Client: The site on this cyanobacterial antibiotic biosynthesis monooxygenase mixes acidic side chains with hydrophobic patches and exposed loop backbone. How does an 89-residue minibinder accommodate all three?

The target is: MIERRWHGKVPQHLSEKFFHYLVDTGVRETIQLPGNLGARVLKNEKDEWVHFVLVTFWRSMEDITAFAGQDLSKAVLYPEDEKYELVPDLHVEHYEVVEDFQPGVET

The starting binder is: QRVLSVAQQRYIREAVKRYRRYRSGLGSEAERREDKELLLKSVLMFYDRLGEELPEELRNEENVDRIFDVFSAFLRERHPEYYEKYVNQ

The two are predicted to dock like this:
């Protein structure tokens, strides 16, 4: 399982509108694709900024190409991003999920 | 021949949507100005995601019909399936 992580930040006063926009774009476009295993939106308020991380889960790197094309490390950005004063990361990170550990589970 | 990603196809759909709205004449002056901006942004993002240099004809071009004509001609020549799917209906 692969995690794809994108980060961006917006001003606090635009953060609620940006969250809904992020759901309508990055989340909805990914979770509908074959090989997507889910999505998670993380948030952290820091000074005047709200930082968002979109985490998407995938069976393989190949499945991500249907969403992002061949240049997988390049962030997929949207034409209306500037309405939210987004400061986006232009690149994303991918991690292999080696193992999941749950509280109180004996293996 | 070449399969475009979801991201690349979205830029095409957005460009077509913005061009059609602009050409409808139904929007306010502010709405039509926004449609022109988003058309251009969508076209630029398409070429960037494709890994292609922006055509010289689009550098500093501000005419909406000219921008869309250049973009649609590129799609018709290089990606005819997506031209038919999104531009020609």
């Amino acid at each position: 399982m692969i995690e794809r992580r994108w980060h961006g930040k917006v001003p606090q006063h635009l953060s609620e509108k940006f969250f809904h926009y992020l759901v309508d774009t990055g989340v909805r476009e990914t979770i509908q694709l074959p090989g997507n295993l889910g999505a998670r939106v993380l948030k952290n308020e820091k000074d005047e900024w709200v930082h968002f991380v979109l985490v998407t889960f995938w069976r393989s790197m190949e499945d991500i190409t249907a969403f992002a094309g061949q240049d997988l490390s390049k962030a997929v950005l949207y034409p209306e991003d500037e309405k939210y004063e987004l400061v986006p990361d232009l690149h994303v990170e991918h991690y292999e999920v080696v193992e999941d550990f749950q509280p109180g589970v004996e293996t | 021949q070449r399969v475009l990603s979801v991201a690349q196809q979205r830029y095409i759909r957005e460009a077509v949507k913005r061009y059609r709205r602009y050409r409808s004449g139904l929007g306010s002056e502010a709405e039509r100005r926004e449609d022109k901006e988003l058309l251009l942004k969508s076209v630029l993002m398409f070429y960037d995601r494709l890994g292609e240099e922006l055509p010289e004809e689009l550098r500093n071009e501000e005419n909406v019909d000219r921008i869309f004509d250049v973009f649609s001609a590129f799609l018709r020549e290089r990606h005819p399936e997506y031209y038919e799917k999104y531009v020609n209906q």

Consultant: Every structure and binding verdict here comes from computation rather than experiment. Each trial makes one binder edit to the working design, the best so far.

Client: In what direction, if any, would E14S move binding?

Consultant: Upward, in the prediction. Glu14, on the binder's first helix, sits near the target's Glu80. Serine only grazes target Pro79, so the gain probably comes from relieving repulsion. The working design takes Ser14.

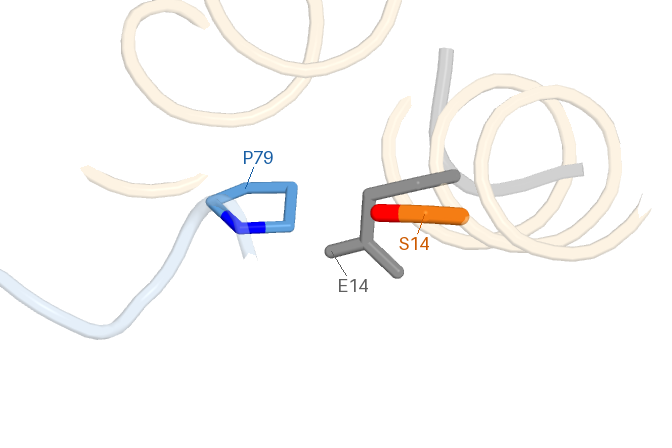
E14S beside target Pro79, with the old side chain gray, the new one orange and target residues blue. In every panel, a dashed line is a polar contact in that particular model; only those that persist from model to model count as bonds in the text.

Client: Does S5D gain or lose affinity?

Consultant: It loses much of its predicted affinity. The binder's loop residue Ser5 lightly touches the target from Thr65 to Gly69. Aspartate yields no reliable pose, so its contacts cannot be read.

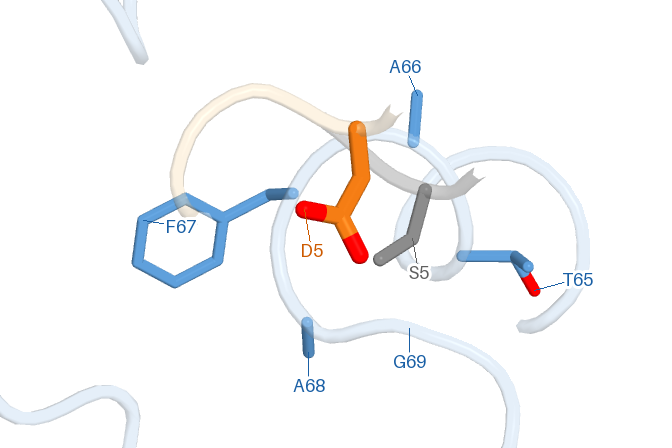
S5D beside target residues Thr65 to Gly69.

Client: Can you tell me whether K41L loses or gains affinity?

Consultant: It loses predicted affinity. On the binder's second helix, Lys41 rests against target Pro79 and forms a salt bridge with Glu82. Leucine keeps only the proline contact, and binder Met45 loses target Leu77. Lys41 stays.

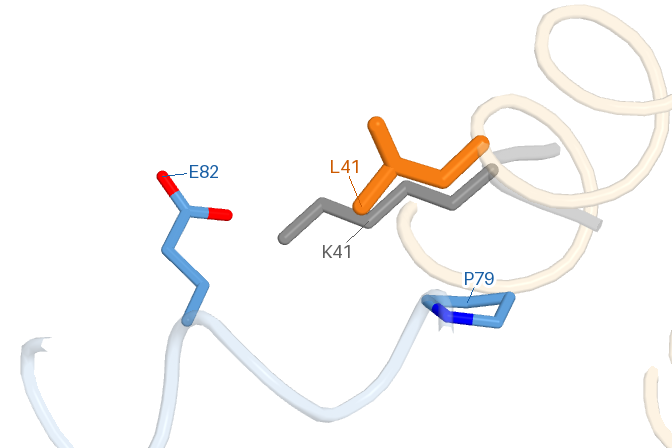
K41L beside target Pro79 and Glu82.

Client: True or false: with L38K, the binder no longer binds as well.

Consultant: True, it is predicted to bind far less well. Leu38, on the second helix, lies against target Pro79 and Glu80. Lysine trades the Glu80 contact for a salt bridge to Glu82, while binder Glu34 loses its bridge to target Lys83. The new pairing apparently cannot replace what is lost.

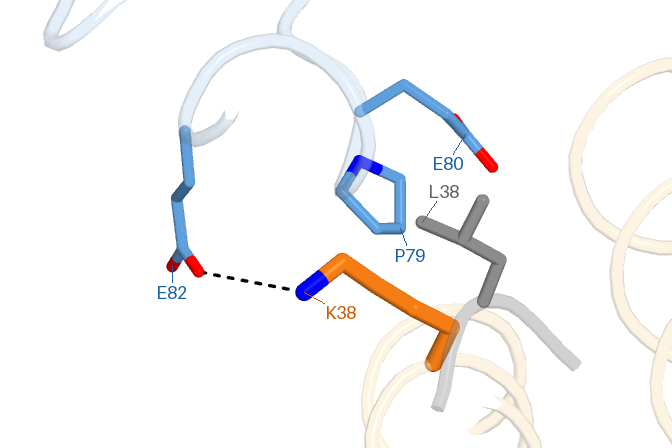
L38K beside target Pro79, Glu80 and Glu82.

Client: Is R49D an upgrade or a downgrade?

Consultant: A predicted downgrade. Arg49, further along that helix, hydrogen-bonds to the backbone of target Ala68, Lys74 and Ala75 and leans on Lys74 and Val76. Aspartate avoids a like charge, target Arg4, and pairs with Lys74, but cannot donate those hydrogen bonds, which probably matter more.

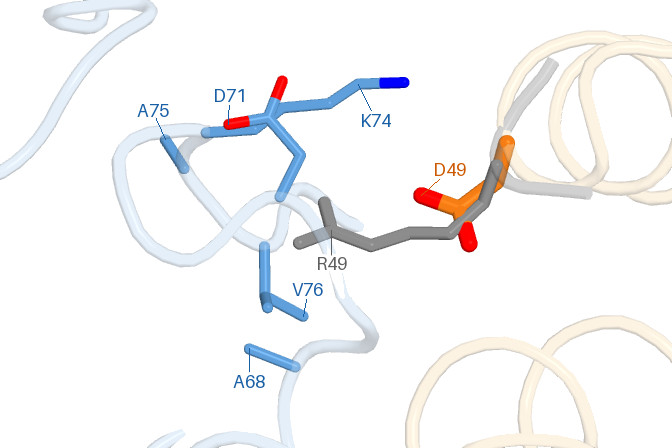
R49D beside target Ala68, Asp71, Lys74, Ala75 and Val76.

Client: Which way would S14I move binding?

Consultant: Upward, by prediction. Isoleucine sits snugly against target Pro79, which serine only brushes. Binder Arg10 also gains target Asp24 and Thr25, so the benefit may extend beyond hydrophobic packing. Ile14 joins the working design.

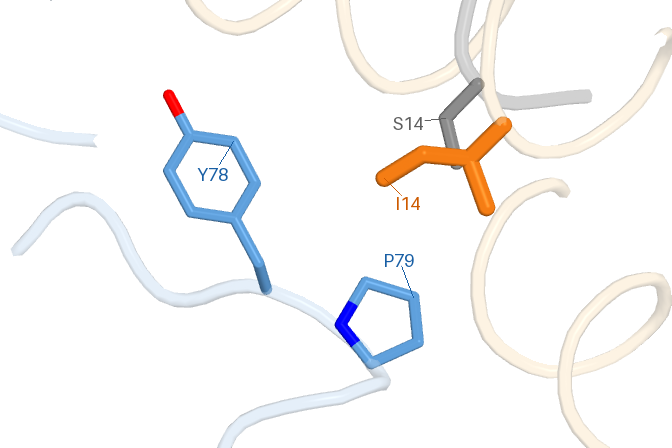
S14I beside target Tyr78 and Pro79.

Client: Explain whether M45L gains or loses affinity.

Consultant: It loses predicted affinity heavily. Met45, on the second helix, covers target Tyr78 and Pro79. Leucine keeps both and adds Leu77, but binder Tyr11 loses target Tyr78, and binder Arg10 loses target Thr25 and its backbone bond to Asp24. Branching may unsettle a fit that flexible methionine allows.

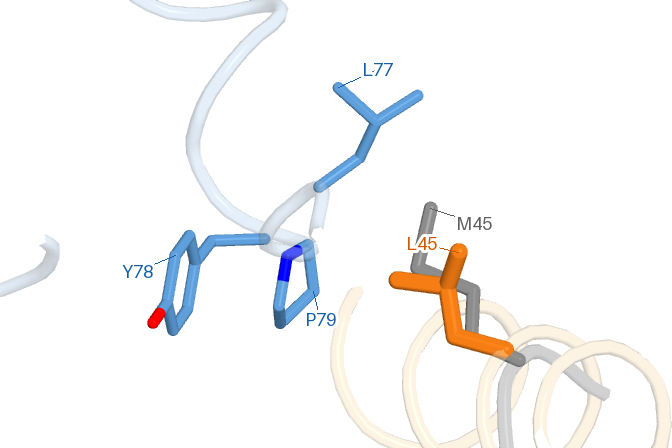
M45L beside target Leu77, Tyr78 and Pro79.

Client: Does S5L lose or gain affinity?

Consultant: It suffers a large predicted loss. Serine now touches target Ala68, whereas leucine meets Ala66 and Gly69. Binder Val6 and Ala7 lose their backbone hydrogen bonds to target Ala66 and Phe67, suggesting that bulk pries the backbones apart.

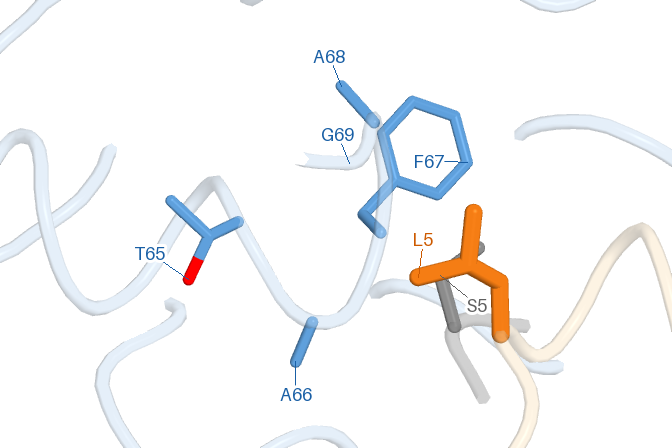
S5L beside target residues Thr65 to Gly69.

Client: True or false: S42A weakens binding.

Consultant: False, it is predicted to bind about as well. Serine and alanine at this second-helix position both just skim target Pro79, so the hydroxyl seems dispensable. The working design keeps Ser42.

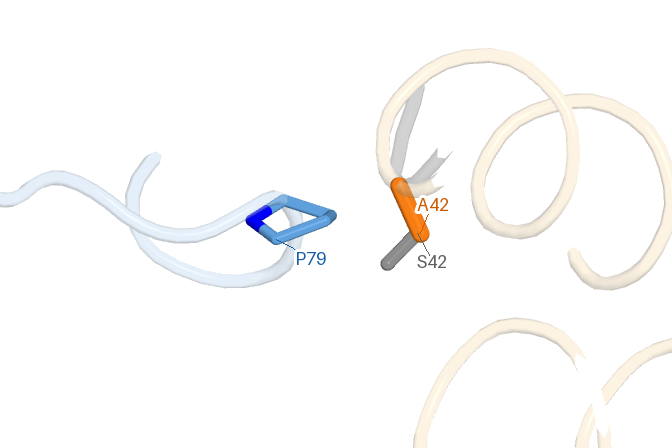
S42A beside target Pro79.

Client: With Ile14 in place, is K41L an upgrade or a downgrade?

Consultant: Neither, a sideways move in the prediction. Leucine again keeps target Pro79 and forfeits the Glu82 bridge, but nothing else shifts. That bridge's value may depend on the surrounding interface. Lys41 remains.

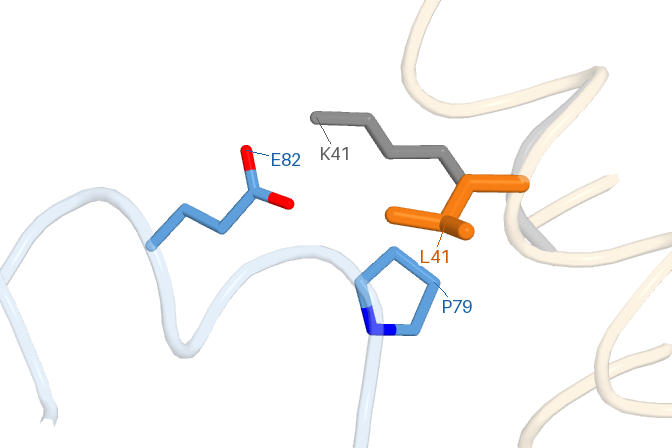
K41L beside target Pro79 and Glu82.

Client: In what direction would V6E move binding?

Consultant: Sharply downward, as modelled. Val6, at the start of the first helix, nestles against target Glu29, Leu33 and Phe67. Glutamate keeps only Leu33 and the backbone bond to Ala66, and binder Arg10 loses target Asp24 and Thr25. An acid likely suits neither the hydrophobic patch nor nearby Glu29.

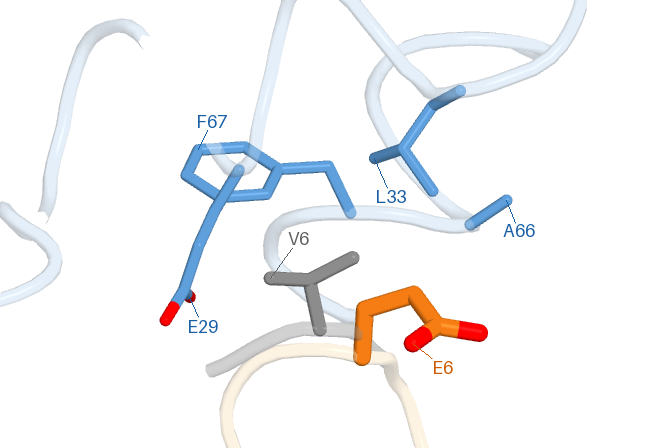
V6E beside target Glu29, Leu33, Ala66 and Phe67.

Client: Does R18Y gain or lose affinity?

Consultant: It gains predicted affinity. Arg18, on the first helix, bridges to target Glu80 but lies near Lys83. Tyrosine hydrogen-bonds to Glu80 and lies against it, plausibly sparing that repulsion. Meanwhile binder Lys17 takes over the bridge, and Ile14 reaches target Tyr78. Tyr18 is carried forward.

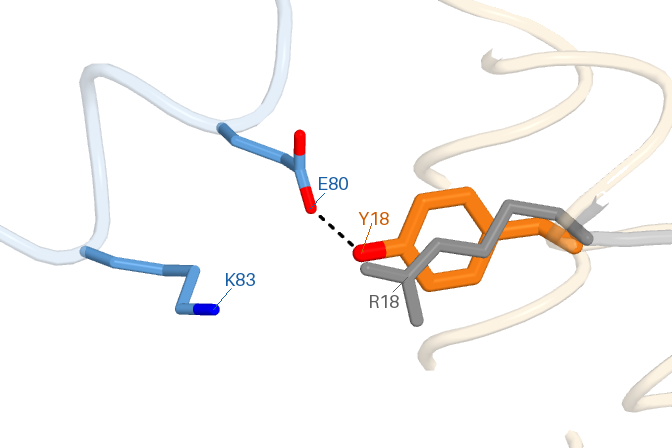
R18Y beside target Glu80 and Lys83.

Client: Tell me whether S42V loses or gains affinity.

Consultant: It loses a great deal, by prediction. Valine presses on target Pro79 where serine hardly reaches, and binder Arg49 loses its packing against target Lys74. Since alanine is tolerated, crowding is plausible, though the contacts do not explain so large a drop.

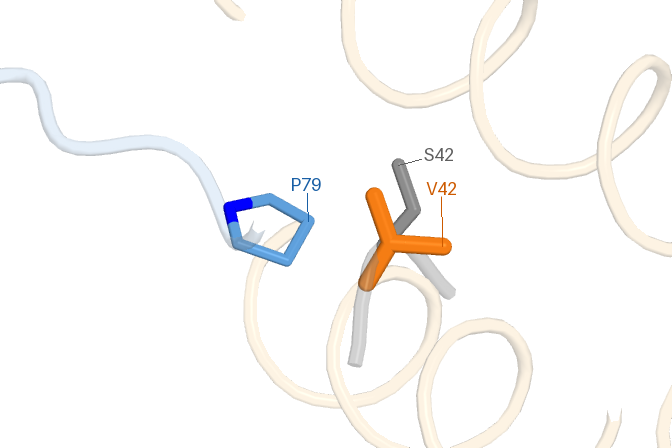
S42V beside target Pro79.

Client: True or false: with V6I, the binder no longer binds as well.

Consultant: False, predicted binding is about the same. Like valine, isoleucine meets target Glu29, Leu33 and Phe67 and keeps the backbone bond to Ala66. Either branched hydrophobe seems to fit, and Val6 stays.

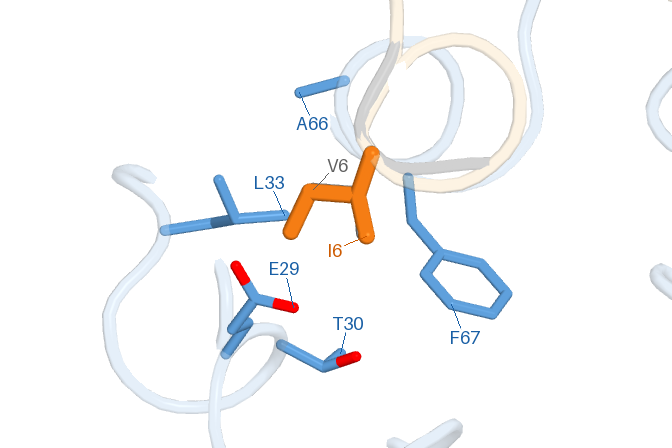
V6I beside target Glu29, Thr30, Leu33, Ala66 and Phe67.

Client: Is S5M an upgrade or a downgrade?

Consultant: A large predicted downgrade. Methionine exchanges serine's light contacts for packing against target Gly69. Binder Ala7 loses target Val76 and its backbone bond to Phe67. Aspartate, leucine and methionine all fare badly here, suggesting little room beyond serine.

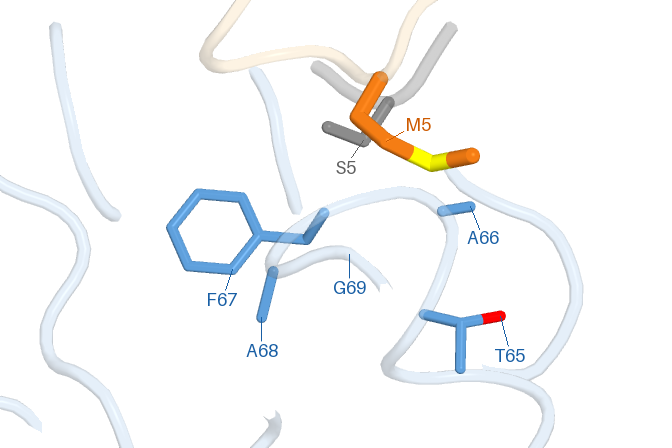
S5M beside target residues Thr65 to Gly69.

Client: Which way would I14Q move binding?

Consultant: Far downward, in the prediction. Isoleucine covers target Tyr78 and Pro79, while glutamine keeps only Pro79, and binder Arg10 loses its backbone bond to target Asp24. A polar amide probably complements those rings less well. Ile14 stays.

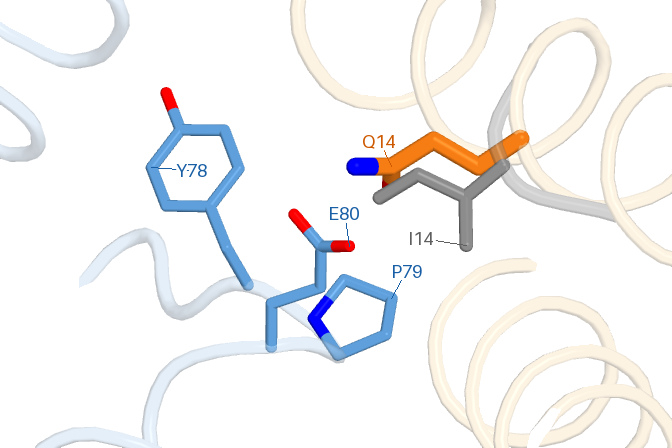
I14Q beside target Tyr78, Pro79 and Glu80.

Client: Which design comes out best overall?

Consultant: The one carrying E14I, reached through serine, and R18Y. It is predicted to bind far better than the start, with a confidently modelled interface.

Its sequence is: QRVLSVAQQRYIRIAVKYYRRYRSGLGSEAERREDKELLLKSVLMFYDRLGEELPEELRNEENVDRIFDVFSAFLRERHPEYYEKYVNQ

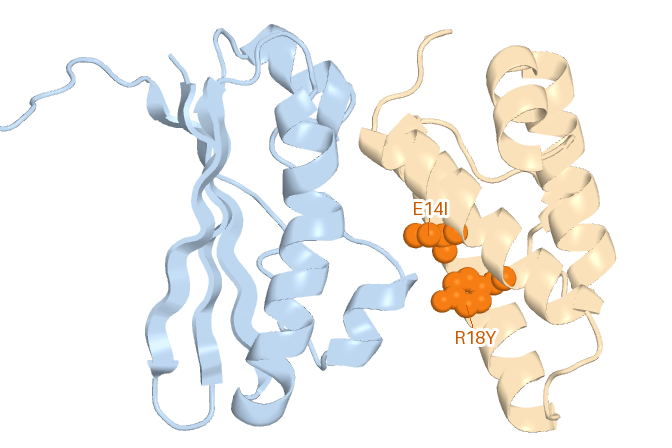
The whole final complex, with the target pale blue, the binder pale orange and side chains that differ from the start as orange spheres.

Client: What does this target want from a binder?

Consultant: The predictions favor hydrophobic cover for target Tyr78 and Pro79, supplied by binder Ile14, Leu38 and Met45 alongside Tyr11. They favor valine or isoleucine at binder position 6, against target Leu33 and Phe67, and small residues at binder positions 5 and 42.

Around that core, binder Arg10 and Arg13 meet target Glu29, with Arg10 also reaching Asp24, while binder Lys17 and Tyr18 share target Glu80. Binder Arg49 donates hydrogen bonds to exposed target backbone, and Asp48 pairs with target Lys74. Binder Lys41's bridge to target Glu82 seems less essential.

On the binder, the predictions argue against acids at positions 5, 6, 14 and 49, glutamine at 14, lysine at 38, leucine at 45 and extra bulk at 5 or 42. An added contact or salt bridge is no guarantee of a predicted gain when it disturbs those already there.